# Substitutions in a minibinder against the PrcB C-terminal domain from Mesonia

Target, PrcB C-terminal from Mesonia: MKNLVYICLAIVMFSCNSAKNNENITINLISKGDLYGDGAEGIEEQQTVIDNQQDWNALFEKININEKSAATSFISIDFNKQMLLAIFDKQRTTGGHAISIVESVEAKNKVTFKYKITHPDGLATMVMTQPFYLATIAKTEKEIVFEEVK

Starting binder, 89 residues: SREFEREVRDFLEANRRSIDRALERVRAARGDPRLFRIRRDGLLFMIRLQKGRIEELRRYFRGRGAREILRALDEHDRVLDDVAREIRR

In silico complex, binder last:
Amino acid sequence: MKNLVYICLAIVMFSCNSAKNNENITINLISKGDLYGDGAEGIEEQQTVIDNQQDWNALFEKININEKSAATSFISIDFNKQMLLAIFDKQRTTGGHAISIVESVEAKNKVTFKYKITHPDGLATMVMTQPFYLATIAKTEKEIVFEEVK
Amino acid sequence: SREFEREVRDFLEANRRSIDRALERVRAARGDPRLFRIRRDGLLFMIRLQKGRIEELRRYFRGRGAREILRALDEHDRVLDDVAREIRR
Repeated sequence: MKNLVYICLAIVMFSCNSAKNNENITINLISKGDLYGDGAEGIEEQQTVIDNQQDWNALFEKININEKSAATSFISIDFNKQMLLAIFDKQRTTGGHAISIVESVEAKNKVTFKYKITHPDGLATMVMTQPFYLATIAKTEKEIVFEEVK
Repeated sequence: SREFEREVRDFLEANRRSIDRALERVRAARGDPRLFRIRRDGLLFMIRLQKGRIEELRRYFRGRGAREILRALDEHDRVLDDVAREIRR
């Protein structure tokens, strides 16, 4: 009787520990907010990984196509040690939409980033917007997959 | 209710700031014909959407003794007309 109880308790403990094995990825938020949703940036709805300076420079220019002081607000990323996660929503007709990464699931050859887009309730400000989310993670050779959750 | 009237006042104030910011961006683009058209057309589209919501709110408040809210809706509608007139020039 007592030995059976200890065995059942140990099994439960191991199962709980297995469910938590994917907690090691640190996500460093760089910037989140809204682009102007009028289409001037020329950025479509997408989820992408940027792992080099050339691609980051190109994205940065699009984000800041008309900002006079954009050259003084440069974000430095060390792509020898880091890579950039970039999530862009579609164009919206209100404010109050926001993107967040809510979970990461690390497997042997793959990392899945689960993200959520929250939406306004009630009378939201009527403005054209395009929500975005930019963050860094430590450089990895694993496949990066994005999954939208509700 | 008084809570909904407050929500509408906050909505109108926020929409006014949104229009003012968008107008400044259109003005700043006048030296760039392609960018000007993009920003102008986007602002004209947003003006159309806001006017539609103003009409919905006007219908809701009509006959409810909400004279001050109806005046605020009319004032915002006039601001939208003035902005549209400016950016179409």

The site lay in target loops, chiefly L123 to M128, with Y36, D38, A40 and T93 alongside. On binder helix 1, F4, E7 and F11 met target L123, while N15 and S18 hydrogen bonded to the backbone of target M126. On helix 2, Q50 bonded to that backbone too, and F45, M46 and L49 lay against target T93.

All structures and outcomes here were computed, and none was tested experimentally. Every substitution was made in the binder, and each mutant was built on and compared with the best design so far.

## M46Q

As a result of M46Q, predicted affinity increased, and the substitution was kept. The methionine on helix 2 had packed against target T93, M126, V127 and M128. Glutamine retained the V127 contact and hydrogen bonded to the M126 backbone. An amide of similar length can satisfy exposed main-chain groups, which probably outweighed the lost packing.

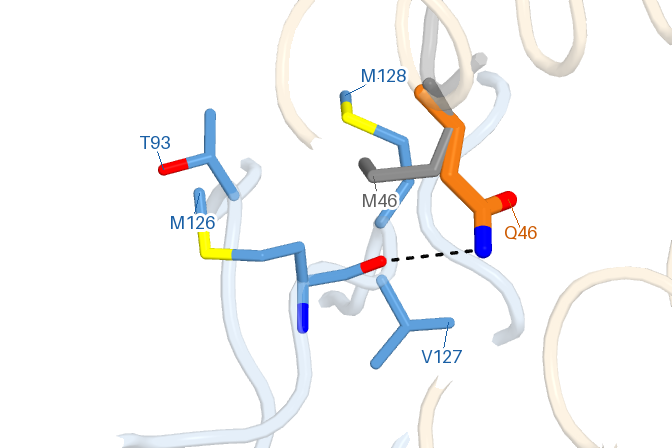
M46Q beside target T93 and M126 to M128, with the old side chain gray, the new one orange and target residues blue. Here and below, any dashes link polar atoms that lie close in one sampled model; the description keeps to bonds found in a majority of the models.

## E7M/F11I/L35Y

For the binder carrying E7M/F11I/L35Y, predicted association was disfavored, and the mutant was dropped. On helix 1, M7 still touched target L123 but lost the glutamate's backbone hydrogen bond, and the smaller I11 no longer reached target M126. Y35 on helix 2 met target I65. Helix 1 also lost packing on target T125, while the salt bridge to target D38 passed from binder R25 to R39. No single cause could be isolated.

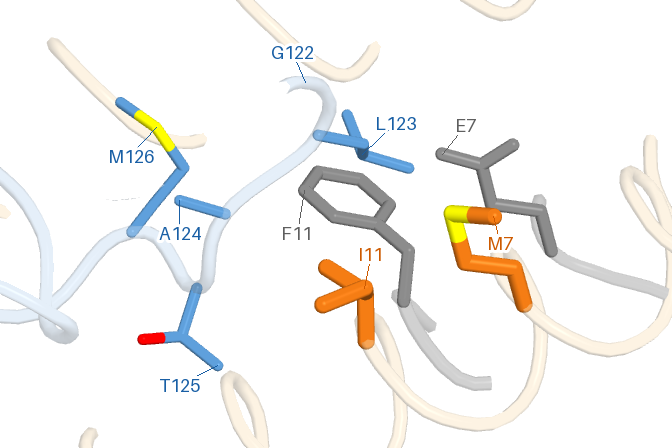
F11I and E7M with target G122 to M126.

## F11L/R17E/F45R

F11L/R17E/F45R tightened the modelled hold on the target, and all three were carried forward. L11 kept target L123 but gave up A124 and M126, and R45 kept target M128 but gave up T93. Position 17 made no steady contact in either form. Binder E7 drew away from L123, and R39 gained a salt bridge to target D38. Arginine can pack through its stem while leaving its charge in water, which may suit position 45, although the credit could not be divided.

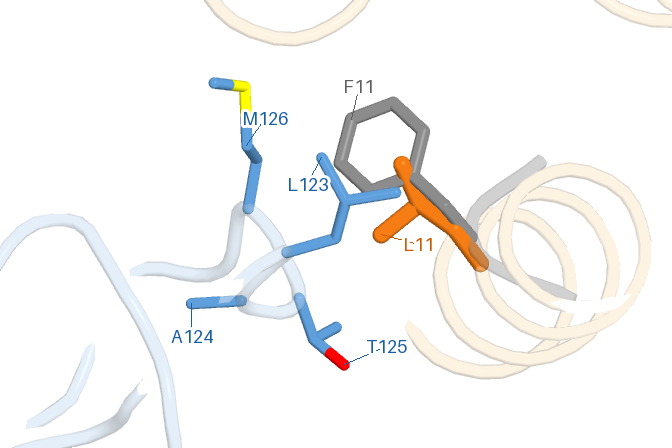
F11L with target L123 to M126.

## R89Q

For the R89Q variant, predicted affinity declined, so arginine stayed. Neither residue made steady target contact from the binder's C-terminus. The salt bridge from binder R39 to target D38 disappeared, but the contacts did not explain how the two changes were linked.

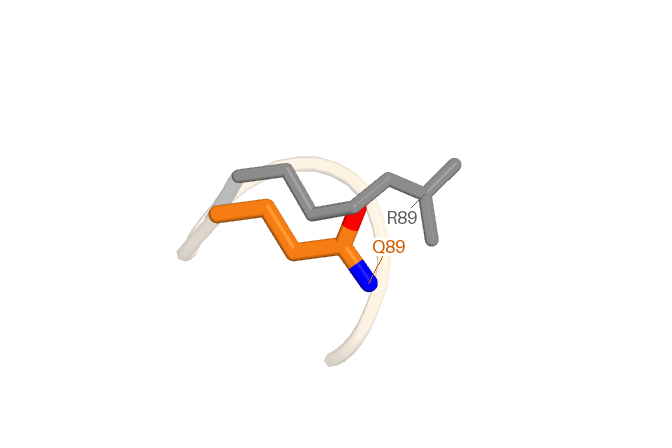
R89Q, with no target residue close enough to be drawn.

## V8T/N15Y/S18E

With V8T/N15Y/S18E, computed affinity fell sharply, and the mutant was discarded. On helix 1, T8 lost a marginal contact with target L123. Y15 packed on target T125 and M126 in place of the asparagine's backbone hydrogen bond, and E18 added T125 to the serine's contact with V127. Trading a short polar anchor for bulk plausibly cost the most, though the new charge at position 18 may have contributed.

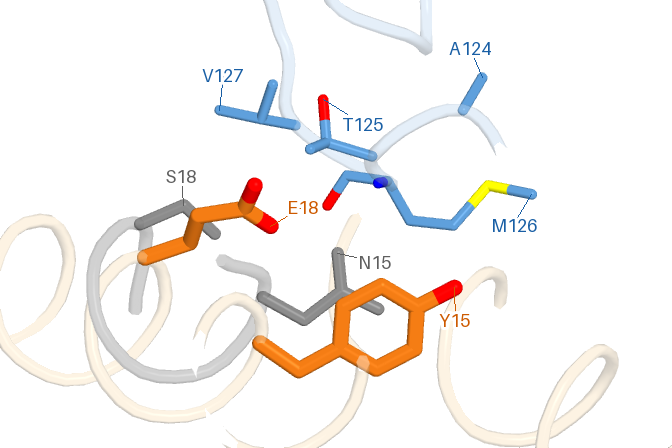
N15Y and S18E with target A124 to V127.

## A14K/R34Q/R39Y

For the binder carrying A14K/R34Q/R39Y, predicted association was strongly disfavored, and none of the substitutions was kept. Beforehand, A14 had grazed target T125, R34 had lacked steady contacts, and R39 had packed on target Y36 and paired with D38. Tyrosine cannot form that salt bridge, and lysine adds bulk near T125. The mutant could not be placed confidently on the target, so these remained only possible causes.

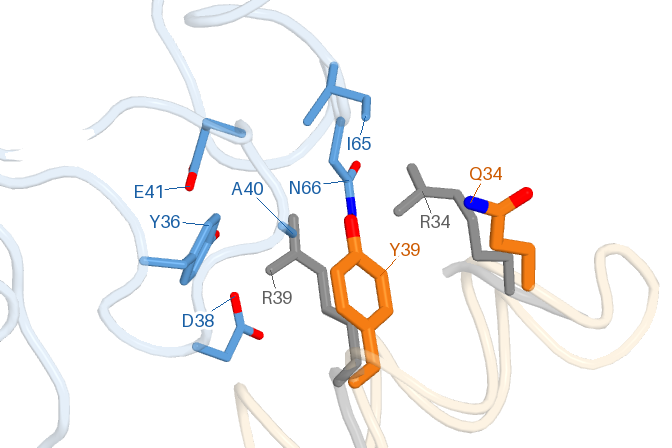
R39Y and R34Q with target Y36, D38, A40, E41, I65 and N66.

## A14G

A14G left the modelled hold about as it was, and alanine was retained. Both residues only brushed target T125, while binder R39 gained a hydrogen bond to target N66. The alanine methyl group appeared to contribute little.

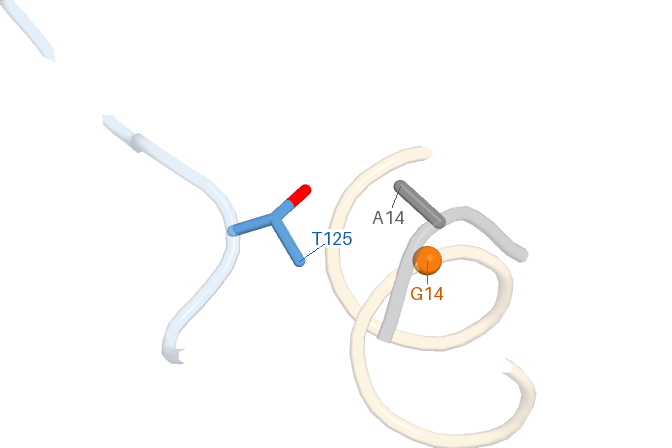
A14G with target T125.

## E7Q

For the E7Q variant, predicted affinity held steady, and the substitution was not adopted. By this stage the glutamate on helix 1 made only a glancing contact with target L123, as did the glutamine. Its charge seemed dispensable.

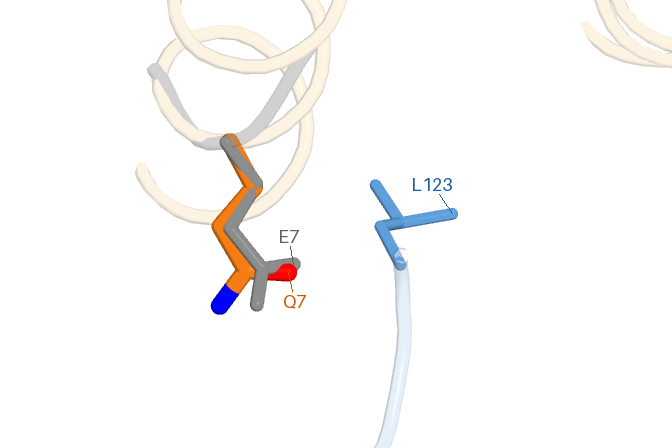
E7Q with target L123.

## R21E/G52A/E68D

As a result of R21E/G52A/E68D, predicted affinity increased, and this became the best design so far. The positions lay on helices 1, 2 and 3, respectively, and none touched the target steadily before or after. Binder Q46 gained packing on target M128. Alanine favors a helix more than glycine does, so G52A may have steadied helix 2, but an effect of charge or of the other substitutions was also possible.

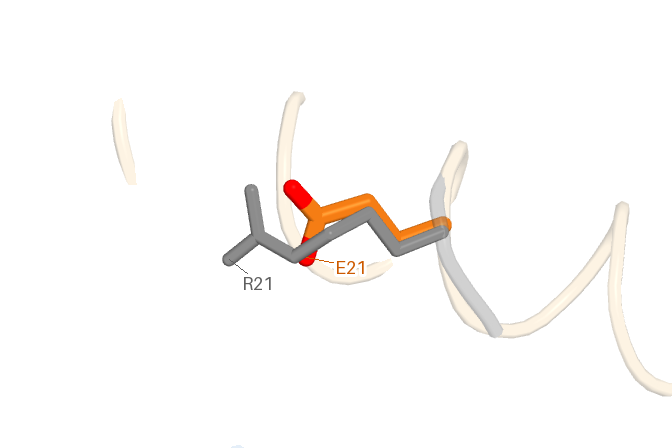
R21E, with no target residue close enough to be drawn.

## R25K/L35R/Q50E

For the binder carrying R25K/L35R/Q50E, predicted association was much less favorable, and the mutant was set aside. Its position on the target was too uncertain to assign contacts. R25 had packed on target Y36, L35 had skimmed target A40 and N66, and Q50 had bonded to the target M126 backbone. Glutamate lacks glutamine's hydrogen bond donor and pairs poorly with a backbone carbonyl, making Q50E a plausible but unproven cause.

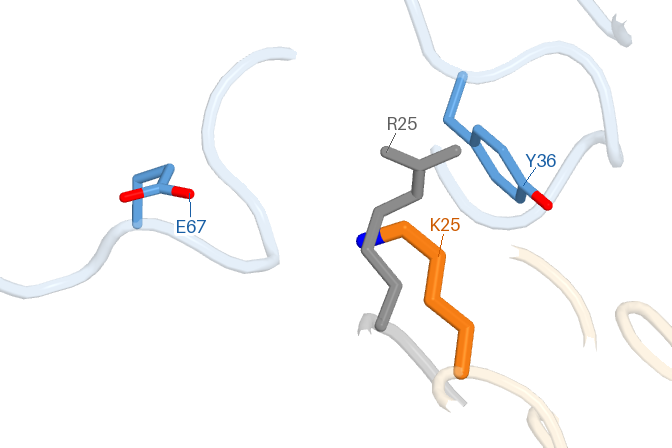
R25K with target Y36 and E67.

## N15H/D32K/R45F

N15H/D32K/R45F greatly loosened the modelled hold and was not kept. The binder shifted, and F45 met target F60, whereas R45 had met M128. H15 and Q46 were left without hydrogen bonds to the target M126 backbone, and loop position 32 stayed out of contact. Because phenylalanine at 45 had suited the original pose in earlier designs, losing N15 seemed a likelier trigger, though it was not isolated.

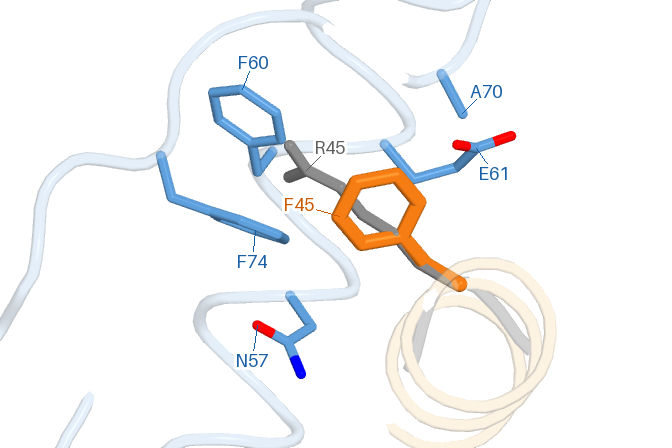
R45F with target N57, F60, E61, A70 and F74, the old binder laid onto the new pose.

## A14T/R34L/I38V

For the A14T/R34L/I38V variant, predicted affinity declined steeply, and the mutant was dropped. No reliable arrangement of the complex emerged. A14 had packed on target T125 and I38 on target D38 and A40, while R34 had made no steady contact. Valine shortens the reach of position 38, and branched threonine fits a helix less well than alanine. Either could have mattered.

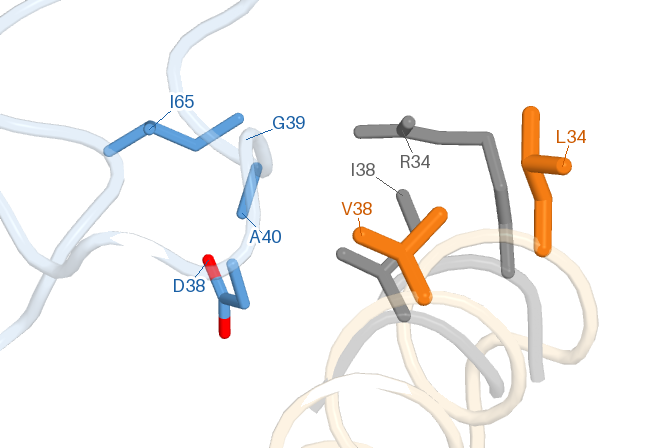
I38V and R34L with target D38, G39, A40 and I65.

## L49M

As a result of L49M, predicted affinity decreased, so leucine stayed. From helix 2, leucine had packed on target T93 and M126, whereas methionine retained only T93. The branched side chain apparently filled this space better than a flexible, linear one.

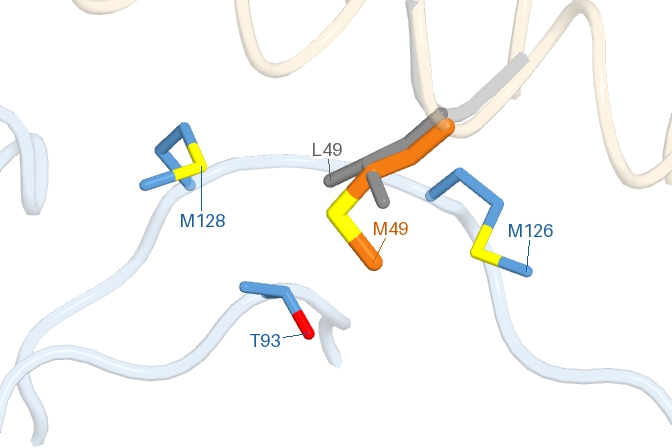
L49M with target T93, M126 and M128.

## A14D/R34L/R45K

For the binder carrying A14D/R34L/R45K, predicted association was on par with the best design so far, which was retained. D14 still packed on target T125, L34 made no steady contact, and K45 met target M128 as arginine had. A long basic side chain of either kind appeared adequate at 45. The tolerance of R34L here also pointed toward A14T or I38V in the earlier steep decline.

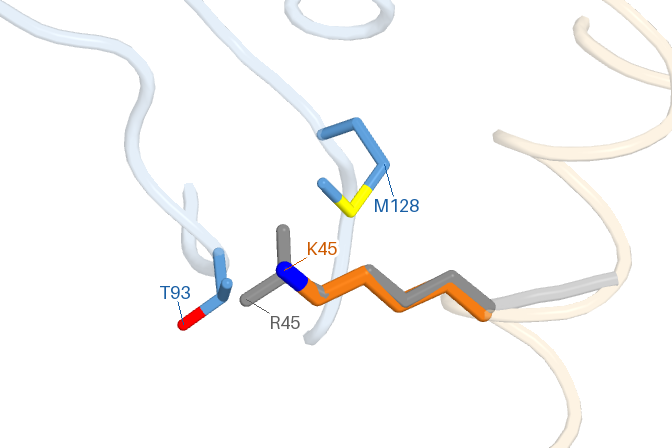
R45K with target T93 and M128.

## A14Q/Q46F/Q50F

A14Q/Q46F/Q50F left the modelled hold far looser, and the mutant was discarded. Q14 barely reached target T125. F46 packed on target T93 and M126 to M128, and F50 on M126, but neither ring could replace the glutamines' hydrogen bonds to the M126 backbone. Binder I38 and R45 also lost their packing. New contacts from helix 1 to target Y36, N66 and T125 did not compensate, suggesting that this loop needed polar partners more than added hydrophobic surface.

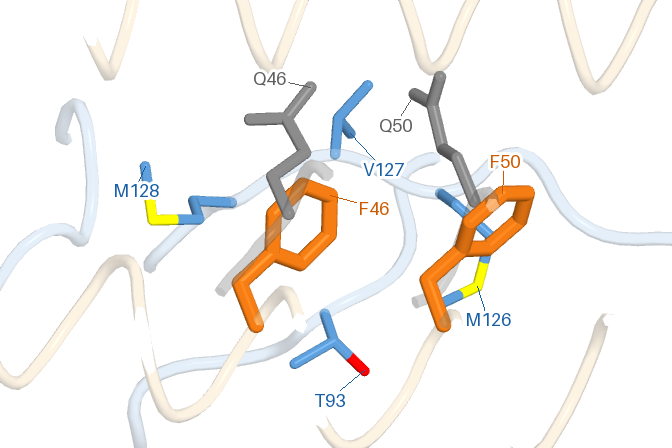
Q46F and Q50F with target T93 and M126 to M128.

## L11M/R25K/G42P

For the L11M/R25K/G42P variant, predicted affinity declined, and the substitutions were not kept. M11 and K25 preserved the contacts with target L123 and Y36, respectively. P42 lightly touched target D38 and M128, as glycine had, and also Q91. Binder E21, A22 and L35 gained contacts, but I38 and R45 lost theirs. Since those two flank position 42, proline may have distorted helix 2.

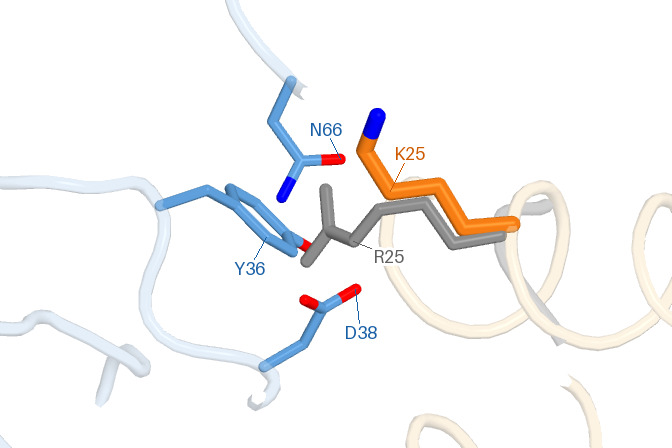
R25K with target Y36, D38 and N66, the old binder laid onto the new pose.

## S18F/E24R/I38L

With S18F/E24R/I38L, computed affinity decreased, and the mutant was set aside. F18 extended the serine's contact with target V127 to Y36 and M128. L38 kept target D38 and A40, and position 24 stayed out of contact. Binder Q46 gained a hydrogen bond to the target T93 backbone and A22 one to target Y36, while R45 lost M128. The large ring may have crowded the interface and rearranged its neighbors.

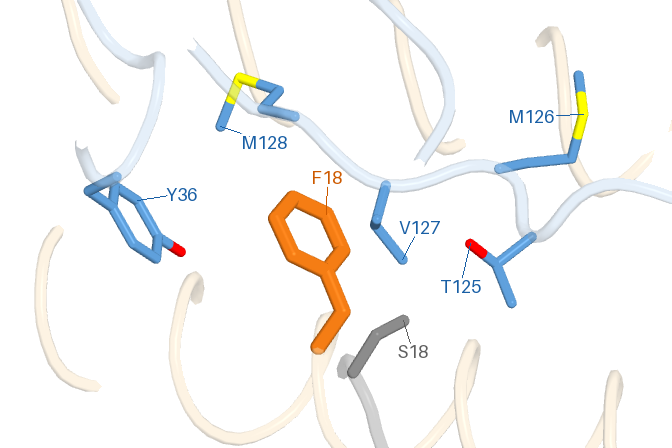
S18F with target Y36 and T125 to M128.

## F4L/V8T/R45K

For the binder carrying F4L/V8T/R45K, predicted association was about equally favorable, and the design was left unchanged. L4 largely gave up the phenylalanine's packing on target L123, T8 brushed that residue as valine had, and K45 kept target M128. The start of helix 1 seemed tolerant, which made N15Y or S18E the likelier cause of the earlier loss involving V8T.

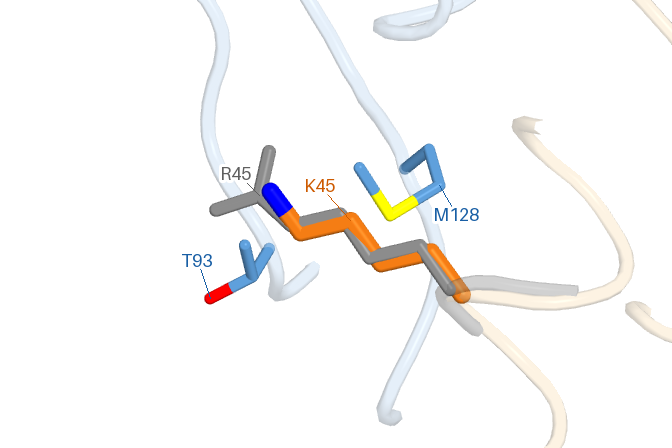
R45K with target T93 and M128.

## L11F/L35F/R39T

L11F/L35F/R39T left the modelled hold essentially as it was and was not carried forward. F11 regained target A124 and M126, binder E7 recovered its hydrogen bond to the target L123 backbone, and F35 packed on target A40. T39 lost the salt bridge to target D38, and Q46 lost target M128. Gains and losses may have cancelled, but the salt bridge was evidently not essential in this setting.

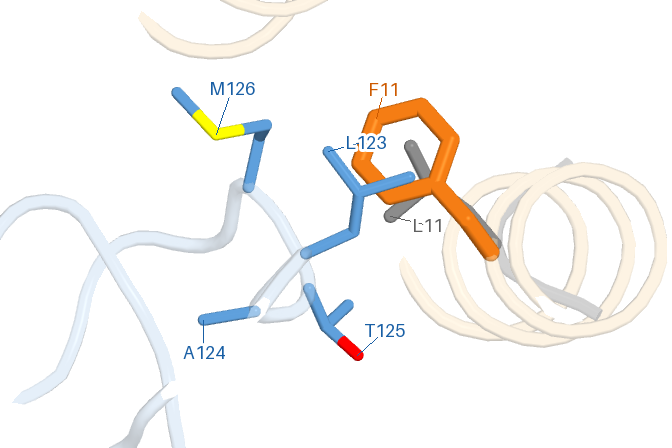
L11F with target L123 to M126.

## The best design and what the target favored

The best design carried F11L/R17E/R21E/F45R/M46Q/G52A/E68D. Its predicted affinity was far better than that of the starting binder, and its interface was modelled with confidence.

Final binder: SREFEREVRDLLEANRESIDEALERVRAARGDPRLFRIRRDGLLRQIRLQKARIEELRRYFRGRGARDILRALDEHDRVLDDVAREIRR

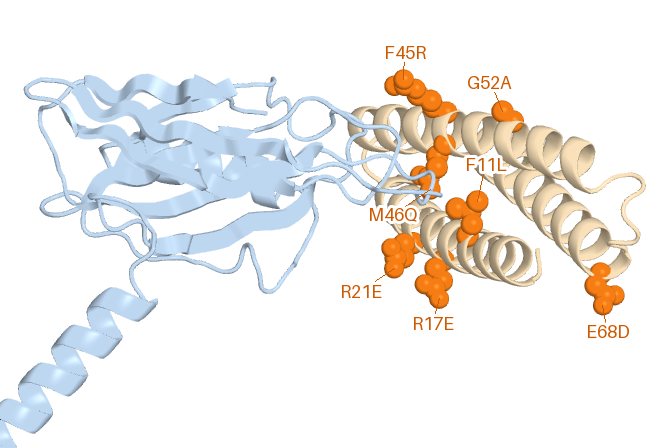
The final complex, with the target pale blue, the binder pale orange and side chains that differ from the start as orange spheres.

The predictions chiefly favored neutral amides at binder N15, Q46 and Q50, all hydrogen bonding to the backbone of target M126. Only Q46 was tested alone, but every mutant that replaced any of these amides was predicted to bind far worse. Around them, the predictions favored leucine at 49 against target T93 and M126, a small serine at 18 against V127, and arginine or lysine at 45 against M128. Binder R53 also packed on M126 but was never varied.

At the edges, leucine or phenylalanine served at binder positions 4 and 11 near target L123, and alanine, glycine or aspartate at 14 near T125. Binder R25 met target Y36, I38 met target D38 and A40, and R39 supplied a salt bridge to D38 that could be traded away alongside other changes. Replacements of R25 and I38 appeared only in poorer combinations, so keeping both was the cautious reading.

The predictions argued against methionine at 49 and glutamine at 89 and, less directly, against aromatic rings at the amide positions or at 18, glutamate at 50 and proline within helix 2. Added packing did not make up for lost hydrogen bonds to the target M126 backbone.